The target is the ferrous iron transport protein A from a bacterium, possibly a single domain of it, and the binder is a nanobody of 125 residues. Residues are numbered sequentially along each chain as shown.

Target sequence: MVIENKDLKSDSKPRTVAEMGCGECATICKLSGEHLGQNSPCIKLLELGFTPGQLVTIIAKSPFQDPVAVCVRGTVIALRKQEAECIQV

Starting binder sequence: EVQLLESGGGLVQPGGSLRLSCAASGRTSSIGIMGWFRQAPGKGREFVATIYLSDGSTYYGDSVKGRFTISRDNSKNTAYLQMNSLRAEDTAVYYCAAEALRKIPDGYYPLGSYWGQGTQVTVSS

Backbone model:
Amino acid sequence: MVIENKDLKSDSKPRTVAEMGCGECATICKLSGEHLGQNSPCIKLLELGFTPGQLVTIIAKSPFQDPVAVCVRGTVIALRKQEAECIQV
Amino acid sequence: EVQLLESGGGLVQPGGSLRLSCAASGRTSSIGIMGWFRQAPGKGREFVATIYLSDGSTYYGDSVKGRFTISRDNSKNTAYLQMNSLRAEDTAVYYCAAEALRKIPDGYYPLGSYWGQGTQVTVSS
């Protein structure tokens, strides 16, 4: 058997911080802001400590799903939904 | 310490209109989001509309886009839901909700939510 086709079958939309529930913890895989183009918050998020391999925990979440407070590197940071959608886990 | 008072529900014919109001009272200075959810018999609670009080931006559930409009009166801490072109499937108890926010350097932290008692909207001939 040659190499498996690429991961298309398990290639569902990447999960992001926006889909995490309150109290849930996950490891950051990468940041992607392609849907936001030049208005991407990824540089700001990296500077705030949202880097690949870093643990992120949901602390509080609005019933309107925006904003979301998270803990990263021991610091609480509030994210808008668009920012949370940029952080893949 | 924040109370939400809904009004404007009732019985209306299909194609008709209603306007719901939600007045917030008490310690309202921290309220940063107001909005509406609804629950039809035997169904879960469904998001309807939200308005962010800081910039007036609005968001709607797919089932009501184009028919419902949320607005606010900043001087009275009141949100309104104008419901047009009503259909039988809009029949539900409509709940007002509000979220208290705290400003932090890079955003708004959610402090907690408040819910109204609900008002019945019935769309029936």
């Amino acid at each position: 058997m040659v190499i498996e086709n690429k991961d298309l079958k398990s290639d569902s939309k990447p999960r992001t911080v926006a889909e995490m529930g309150c109290g849930e913890c996950a490891t950051i895989c990468k940041l992607s802001g392609e849907h936001l183009g030049q208005n991407s918050p990824c540089i700001k998020l990296l500077e705030l400590g949202f880097t690949p391999g870093q643990l992120v925990t949901i602390i509080a979440k609005s019933p309107f799903q925006d904003p979301v407070a998270v803990c990263v590197r021991g610091t609480v940071i509030a994210l808008r939904k668009q920012e949370a959608e940029c952080i893949q886990v | 310490e924040v109370q939400l008072l809904e009004s404007g529900g009732g019985l209306v014919q299909p194609g008709g209109s209603l306007r719901l109001s939600c007045a917030a009272s008490g310690r309202t200075s921290s309220i940063g989001i107001m909005g509406w959810f609804r629950q039809a018999p035997g169904k879960g609670r469904e998001f309807v509309a939200t308005i962010y009080l800081s910039d007036g931006s609005t968001y709607y559930g797919d089932s009501v886009k184009g028919r419902f409009t949320i607005s606010r009166d900043n001087s009275k801490n009141t949100a309104y839901l104008q419901m047009n072109s009503l259909r039988a499937e809009d029949t539900a108890v409509y709940y007002c909700a509000a979220e208290a926010l705290r400003k932090i350097p890079d955003g708004y932290y959610p402090l907690g939510s408040y819910w109204g008692q609900g008002t019945q909207v019935t769309v029936s001939s």

The site on the target has three parts. A strand surface offers small and greasy side chains: Ala60, Ala69, Val76 and Ala78. Beside it runs a loop, Ser62 to Pro67, where Phe64 and Pro67 stand out as nonpolar and Asp66 carries a negative charge. Around the edges lie positive charges, among them Lys44, Arg80 and Lys81, with Leu48 on a nearby helix.

In the starting model, the binder's Ile33, Phe37, Thr50 and Ala97 surround the target's Phe64. Tyr52 sits against Asp66 and hydrogen-bonds to its backbone. In the long third loop (CDR3), Leu101 meets Pro67, Tyr109 covers Ala60, Ala69 and Val76, and Pro110 spans Ala60 to Ser62 and Pro67.

Every structure and every binding effect described here is computed, not measured. Each variant is compared with the current lead, and its mutations are carried forward only if it is predicted to bind better.

### Variant 1: Pro110Leu

Pro110, in CDR3, lies against the target's Ala60, Lys61, Ser62 and Pro67. The mutation swaps a compact, rigid ring for a flexible branched chain.

Looking at Pro110Leu, the predicted binding verdict is unfavorable, by a plain margin. The starting design remains the current lead. The model does not settle on a reliable placement for the variant, so Leu110 has no contacts to read. A likely reason is that leucine lacks the rigidity proline gives the loop.

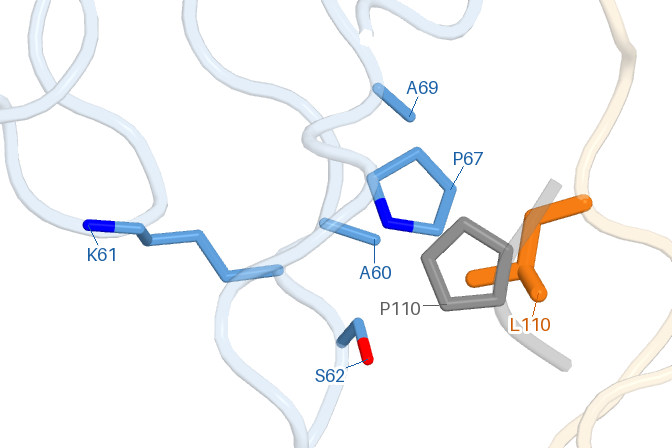
Close-up of Pro110Leu with the target's Ala60, Lys61, Ser62, Pro67 and Ala69; the old side chain is gray, the new one orange and the target's residues blue. These views use one predicted model apiece and draw its polar contacts as dashes; the discussion ignores those that don't recur across predictions.

### Variant 2: Gly35Leu + Tyr109Asn + Ser113Asn

Gly35, in CDR1, only grazes the target's Phe64. Tyr109 covers Ala60, Ala69 and Val76, while Ser113 rests on Pro63.

Should Gly35Leu + Tyr109Asn + Ser113Asn be made, recognition of the target is predicted to deteriorate plainly. The lead does not change. No dependable pose emerges, and the three effects cannot be separated. One plausible contributor is Asn109, a small polar group facing a nonpolar strand surface.

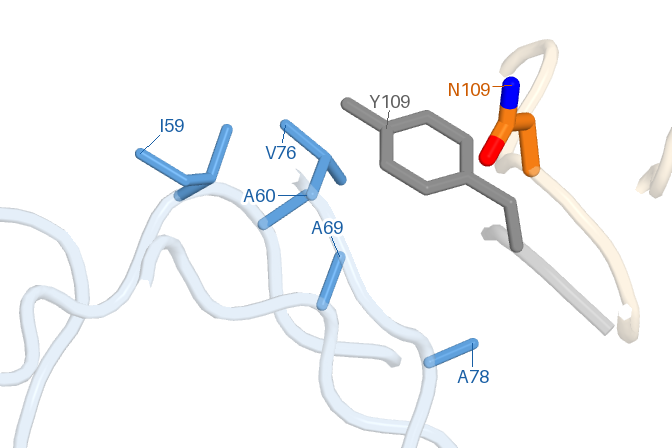
Close-up of Tyr109Asn, laid onto the earlier design's pose, with the target's Ile59, Ala60, Ala69, Val76 and Ala78.

### Variant 3: Gly107Ile + Tyr108Ser + Tyr109Ile

These mutations fall on three neighbors in CDR3. Gly107 skims the target's Ala78, Tyr108 lightly meets Pro67 and Ala78, and Tyr109 again covers Ala60, Ala69 and Val76.

Checked in silico, Gly107Ile + Tyr108Ser + Tyr109Ile looks like a clear binder downgrade. The starting design stays in front. The new contacts cannot be trusted, as the modelled position is uncertain. Losing two aromatic rings at once may matter, since isoleucine is greasy but lacks a ring's broad, flat face. The share of each mutation is unknown.

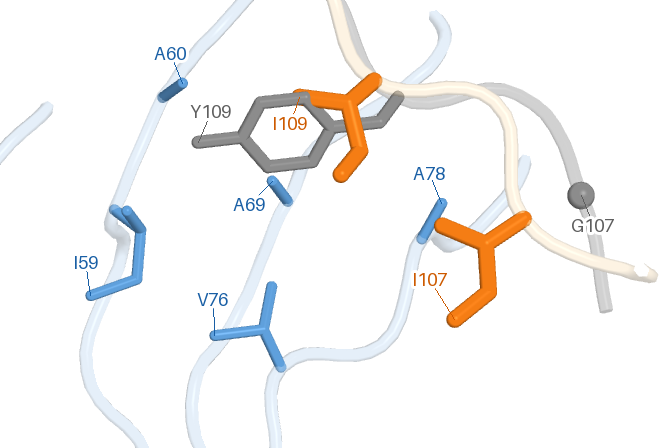
Close-up of Tyr109Ile and Gly107Ile with the target's Ile59, Ala60, Ala69, Val76 and Ala78.

### Variant 4: Leu101Ile

Leu101, in CDR3, sits against the target's Pro67. Isoleucine has the same size and greasiness but branches closer to the backbone.

The model says Leu101Ile weakens the interface with the target, and the predicted loss is plain. The lead is unchanged. With no well-defined complex to inspect, the best inference is that side-chain shape matters here, because polarity and size are the same.

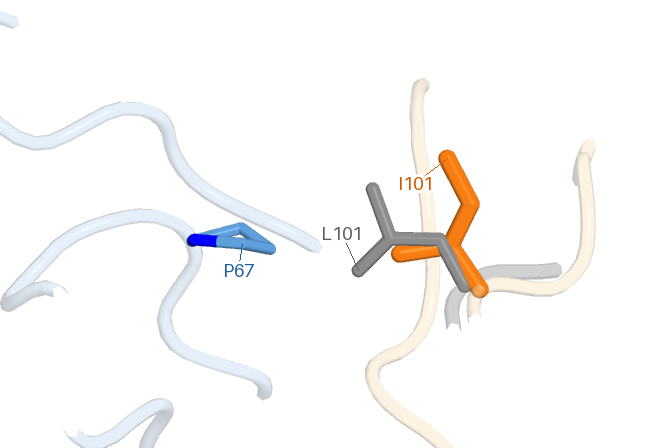
Close-up of Leu101Ile with the target's Pro67.

### Variant 5: Thr50Asn + Tyr52Pro + Tyr108Phe

Thr50, in CDR2, touches the target's Phe64. Tyr52, in the same loop, packs against Asp66 and hydrogen-bonds to its backbone. Tyr108 makes its light contact with Pro67 and Ala78.

Looking at Thr50Asn + Tyr52Pro + Tyr108Phe, the predicted verdict on binding is plainly unfavorable. The starting design is kept. The variant has no firm predicted pose. Proline at position 52 cannot supply the tyrosine's hydrogen bond or aromatic ring, which is a probable part of the loss, though the other two mutations may share in it.

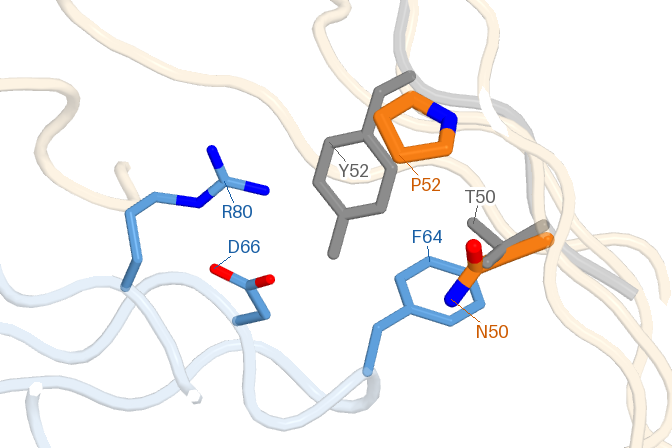
Close-up of Tyr52Pro and Thr50Asn with the target's Phe64, Asp66 and Arg80.

### Variant 6: Ile104Val + Pro110Asp + Ser113Asp

Ile104 packs on the target's Ala78. Pro110 spans Ala60, Lys61, Ser62 and Pro67, and Ser113 lies on Pro63. Two of the three mutations bring in a negative charge.

Should Ile104Val + Pro110Asp + Ser113Asp be made, target recognition is expected to deteriorate by a plain margin. Nothing is carried forward. Contacts are again unreadable for want of a stable model. Charged groups placed where Pro110 and Ser113 meet largely nonpolar neighbors could well be costly, but the trial does not isolate either one.

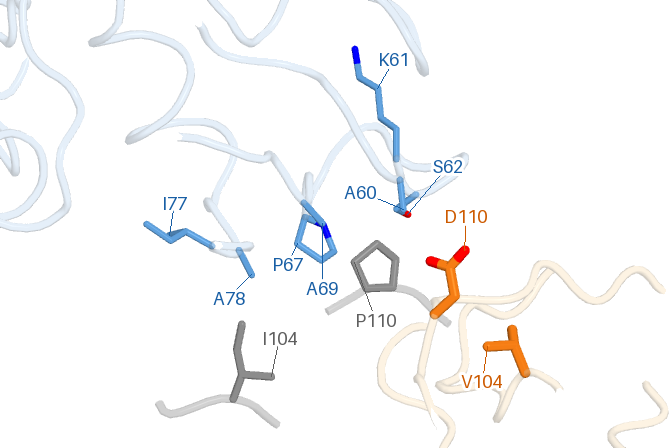
Close-up of Pro110Asp and Ile104Val, laid onto the earlier design's pose, with the target's Ala60, Lys61, Ser62, Pro67, Ala69, Ile77 and Ala78.

### Variant 7: Tyr108Val

Tyr108 makes only slight contact with the target's Pro67 and Ala78. Here it changes alone, from a large aromatic residue to a small aliphatic one.

Checked in silico, Tyr108Val looks like a binder downgrade, again a plain one. The starting design is still the lead. The computed complex is too uncertain to show what Val108 does. Since the tyrosine touches so little of the target, its ring may serve mainly to support the CDR3 loop.

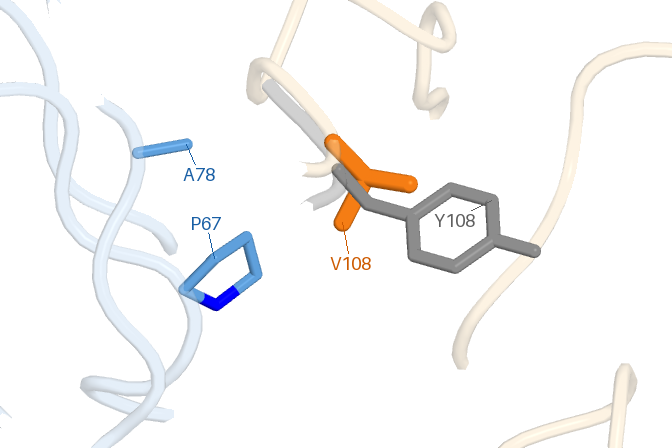
Close-up of Tyr108Val with the target's Pro67 and Ala78.

### Variant 8: Asp106Glu

Asp106, in CDR3, comes near the target's Lys44, Leu48 and Ala78 without engaging any of them firmly. Glutamate keeps the negative charge and adds one carbon of length.

The model says Asp106Glu strengthens the interface with the target, and by a large margin. This variant becomes the current lead. Glu106 now packs on Leu48 and Ile77, and its backbone hydrogen-bonds with that of Ala78. Nearby, Ile104 also gains contact with Ile77. The likely reason is reach: the longer side chain extends to surfaces that aspartate only approaches.

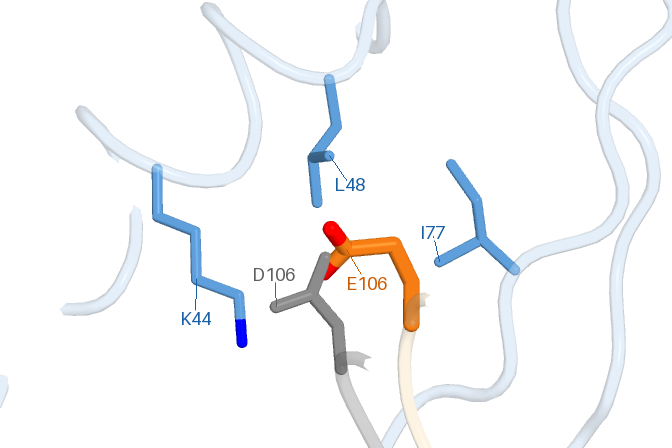
Close-up of Asp106Glu with the target's Lys44, Leu48 and Ile77.

### Variant 9: Tyr52Trp

In the new lead, Tyr52 hydrogen-bonds with the target's Asp66 and packs on both Asp66 and Arg80. Tryptophan is larger, still aromatic, and still able to form a hydrogen bond.

Looking at Tyr52Trp, the predicted binding verdict is strongly unfavorable. The lead with Glu106 stands. The variant yields no trustworthy placement, and the contacts do not explain so large a drop.

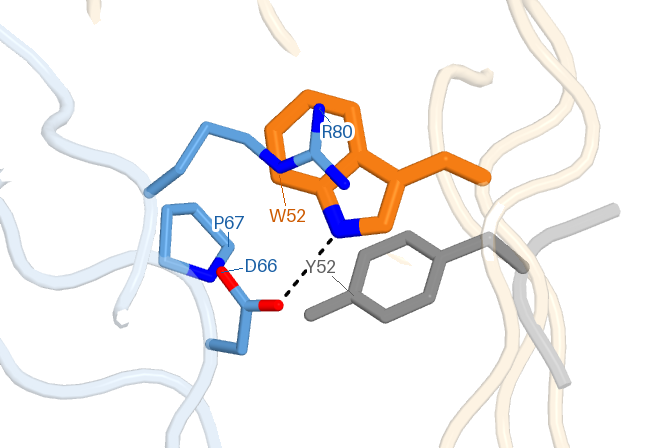
Close-up of Tyr52Trp with the target's Asp66, Pro67 and Arg80.

### Variant 10: Thr50Glu

Thr50 still packs on the target's Phe64. Glutamate is longer and negatively charged, and the target's Asp66 is close by.

Should Thr50Glu be made, recognition of the target is predicted to improve by a large margin. The mutation joins Asp106Glu in the current lead. Glu50 keeps the contact with Phe64 and adds a hydrogen bond from its side chain to the backbone of Gln65. Phe47 now reaches Gln65, and Tyr59 reaches Lys81. The added hydrogen bond probably outweighs the unfavorable closeness of two negative charges, Glu50 and Asp66.

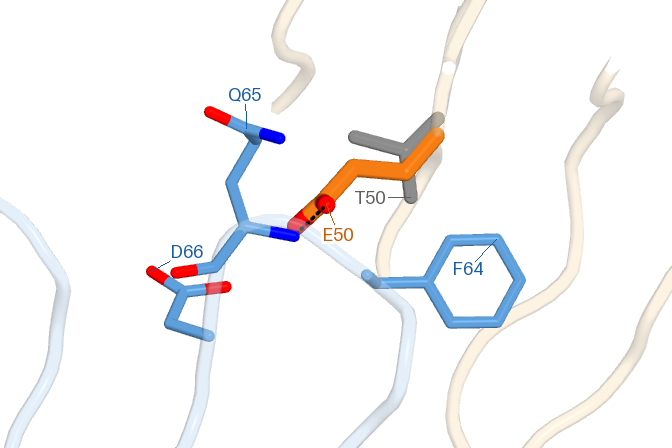
Close-up of Thr50Glu with the target's Phe64, Gln65 and Asp66.

### Variant 11: Tyr52Trp + Tyr59Gly + Tyr109Phe

Tyr52 now hydrogen-bonds with the target's Asp66 and Arg80 and packs on both. Tyr59 lies against Gln65, Asp66 and Lys81. Tyr109 covers Ile59, Ala60, Ala69 and Val76.

Checked in silico, Tyr52Trp + Tyr59Gly + Tyr109Phe looks like a plain binder upgrade, and all three mutations enter the current lead. Trp52 keeps its hydrogen bond with Asp66 and extends its packing to Pro67. Gly59 gives up nearly all of its residue's contact, while Phe109 retains every contact of the tyrosine. Asp55 gains a salt bridge with Arg80. The new salt bridge and wider aromatic packing may both help, but the credit cannot be divided. Tyr52Trp alone is predicted to hurt an earlier lead, so its value appears to depend on its surroundings.

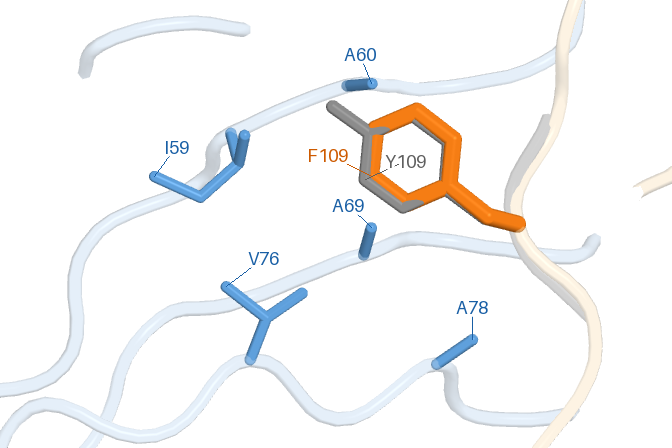
Close-up of Tyr109Phe with the target's Ile59, Ala60, Ala69, Val76 and Ala78.

### Variant 12: Ile33His + Trp52Ser + Glu99Thr

Ile33 packs on the target's Phe64. Trp52 hydrogen-bonds with Asp66 and packs on Asp66, Pro67 and Arg80. Glu99, in CDR3, lies against Ser62 and Phe64.

The model says Ile33His + Trp52Ser + Glu99Thr weakens the interface with the target severely. The lead is retained. His33 still meets Phe64, and Thr99 gains a hydrogen bond with Ser62 but leaves Phe64. Ser52 holds no lasting contact. Glu50 also loses its hydrogen bond to Gln65, and Ser57 its hydrogen bond with Arg80. Serine is probably too small to replace tryptophan's packing, though the loss belongs to the whole set.

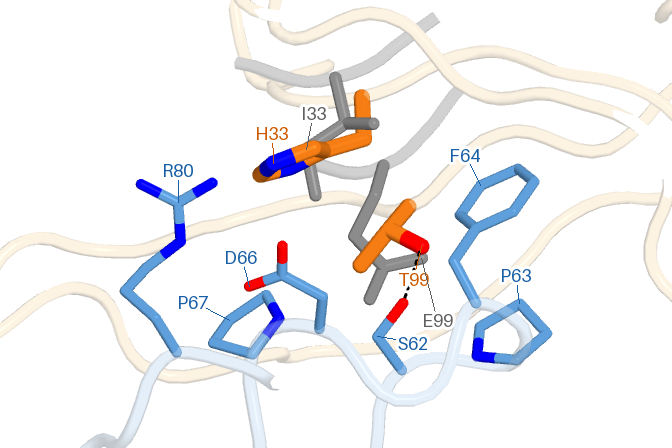
Close-up of Glu99Thr and Ile33His with the target's Ser62, Pro63, Phe64, Asp66, Pro67 and Arg80.

### Variant 13: Ile33Val + Ala98Val + Tyr108Leu

Ile33 packs on the target's Phe64, which Ala98 only brushes. Tyr108 has its usual light touch on Pro67 and Ala78.

Looking at Ile33Val + Ala98Val + Tyr108Leu, the computed binding verdict is heavily unfavorable. The lead stays put. Val33 and Val98 repeat the old contacts, and the backbone of Leu108 gains a hydrogen bond with that of Ala78. Glu99 also gains a hydrogen bond with Ser62. Against this, Leu101 leaves Pro67, and Ile104 leaves Val76 and Ile77. The lost nonpolar packing in CDR3 probably outweighs the gains, but no single mutation can be blamed.

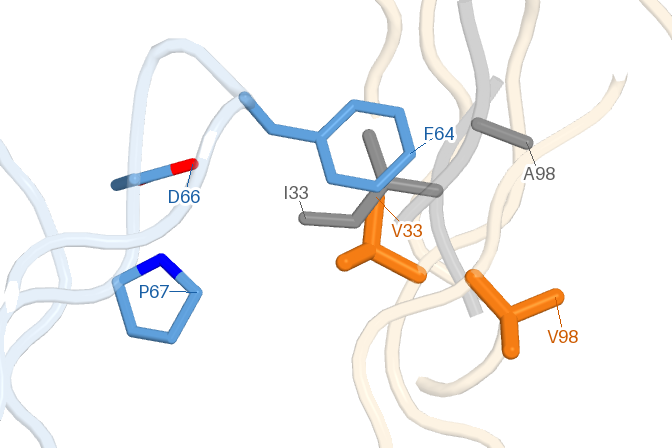
Close-up of Ile33Val and Ala98Val with the target's Phe64, Asp66 and Pro67.

### Variant 14: Pro110Leu

This mutation has been seen on the starting design and now appears on the improved lead. Pro110 still spans the target's Ala60, Lys61, Ser62 and Pro67.

Should Pro110Leu be made here, recognition of the target is predicted to deteriorate by a large margin. The proline stays. Leu110 keeps only Pro67. Farther along the loop, Ile104 loses Val76 and Ile77, and Glu106 loses Ile77. This fits the earlier inference that proline's rigidity helps to hold CDR3 in place.

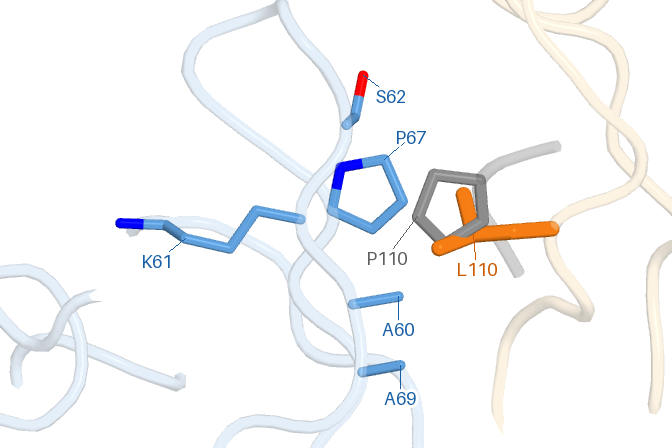
Close-up of Pro110Leu with the target's Ala60, Lys61, Ser62, Pro67 and Ala69.

### Variant 15: Tyr108Ile

Tyr108, with its faint contact to the target's Pro67 and Ala78, changes alone once more, this time to a branched aliphatic residue.

Checked in silico, Tyr108Ile looks like a plain binder downgrade. The lead is not replaced. Ile108 makes the same faint contacts, but other residues suffer: Asp55 loses its salt bridge with Arg80, Ile104 its contact with Ile77, and Phe109 its contact with Ile59. As with valine, the missing aromatic ring may leave the loop less well supported.

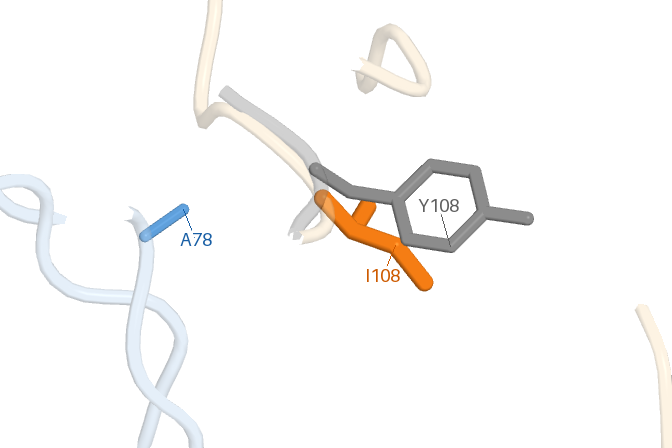
Close-up of Tyr108Ile with the target's Ala78.

### Variant 16: Asp55Ser + Gly59Thr + Leu101Met

Asp55, in CDR2, forms a salt bridge with the target's Arg80. Gly59 barely meets Gln65, and Leu101 packs on Pro67.

The model says Asp55Ser + Gly59Thr + Leu101Met weakens the interface with the target by a large margin. The lead holds. Met101 still packs on Pro67, but Ser55 and Thr59 keep no steady contact, and Ser57 loses its hydrogen bond with Arg80. Uncharged serine cannot form the salt bridge, a likely part of the loss in this joint change.

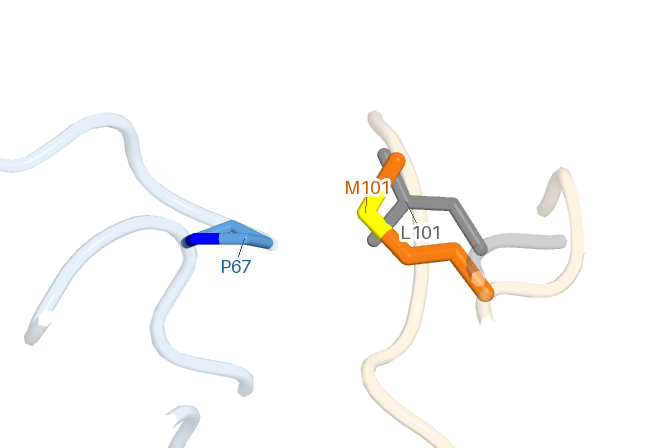
Close-up of Leu101Met with the target's Pro67.

### Variant 17: Ser57Tyr + Ala97Asp + Glu106Leu

Ser57 hydrogen-bonds with the target's Arg80. Ala97 packs on Phe64. Glu106 packs on Leu48 and Ile77, with its backbone hydrogen-bonded to that of Ala78.

Looking at Ser57Tyr + Ala97Asp + Glu106Leu, the predicted binding verdict is plainly unfavorable. None of the three is adopted. Leu106 and Asp97 reproduce the contacts of the residues they replace, while Tyr57 only skims Gln65 and Arg80. Elsewhere, the Asp55 salt bridge disappears, Ile104 leaves Ile77, and Ser113 leaves Pro63. Weaker polar engagement of Arg80 is one probable factor, with the individual shares unresolved.

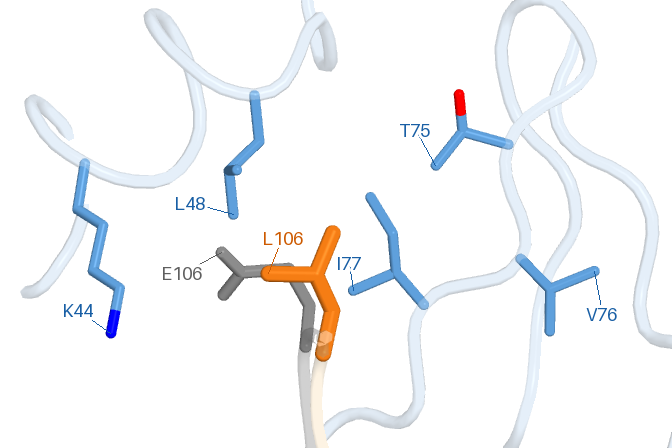
Close-up of Glu106Leu with the target's Lys44, Leu48, Thr75, Val76 and Ile77.

### The best design

The lead from Variant 11 is the overall best, and it is predicted to bind far better than the starting design. It carries Thr50Glu, Tyr52Trp, Tyr59Gly, Asp106Glu and Tyr109Phe.

Final binder sequence: EVQLLESGGGLVQPGGSLRLSCAASGRTSSIGIMGWFRQAPGKGREFVAEIWLSDGSTGYGDSVKGRFTISRDNSKNTAYLQMNSLRAEDTAVYYCAAEALRKIPEGYFPLGSYWGQGTQVTVSS

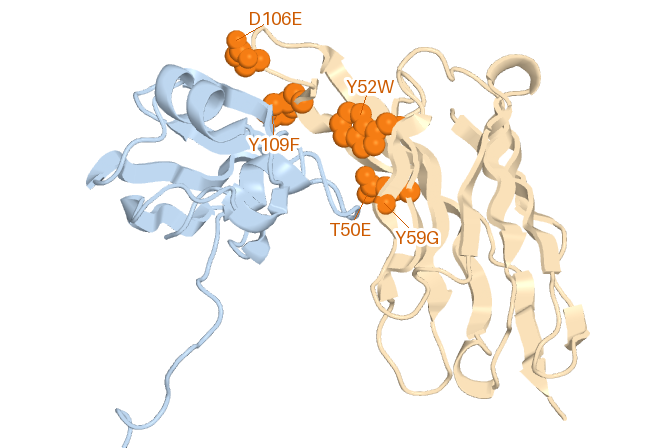
The whole final complex, with the target in pale blue, the binder in pale orange and the side chains that differ from the start as orange spheres.

### What this target wants from a binder

The predictions favor a CDR3 that keeps its shape while covering the nonpolar strand surface. Position 110 favors proline: leucine is predicted to hurt in two different leads, and aspartate appears only in a losing combination. Position 109 seems to want an aromatic ring over Ala60, Ala69 and Val76. Phenylalanine serves in the best design, whereas asparagine and isoleucine occur only in losing sets. Tyrosine is best kept at 108, where valine and isoleucine each do worse alone. At 101, leucine is preferred to isoleucine, and methionine is doubtful because it was tried only in company.

Glutamate at 106 is the clearest gain in this loop, reaching Leu48 and Ile77 where aspartate falls short. Leucine there keeps the contacts but belongs to a losing set, so the value of the charge remains open.

In CDR2, the predictions favor glutamate at 50, which pairs contact with Phe64 with a hydrogen bond to the backbone of Gln65. An acid at 55 and serine at 57 suit the positive Arg80, though their replacements were tested only in groups. Tryptophan at 52 suits the final design but not an earlier one, so it should be judged in context.

Around Phe64, isoleucine at 33 and alanine at 97 are the safer choices, on evidence from combinations alone. The changes to avoid are those that loosen CDR3, put polar or charged groups against the nonpolar strands, or give up the polar contacts with Arg80.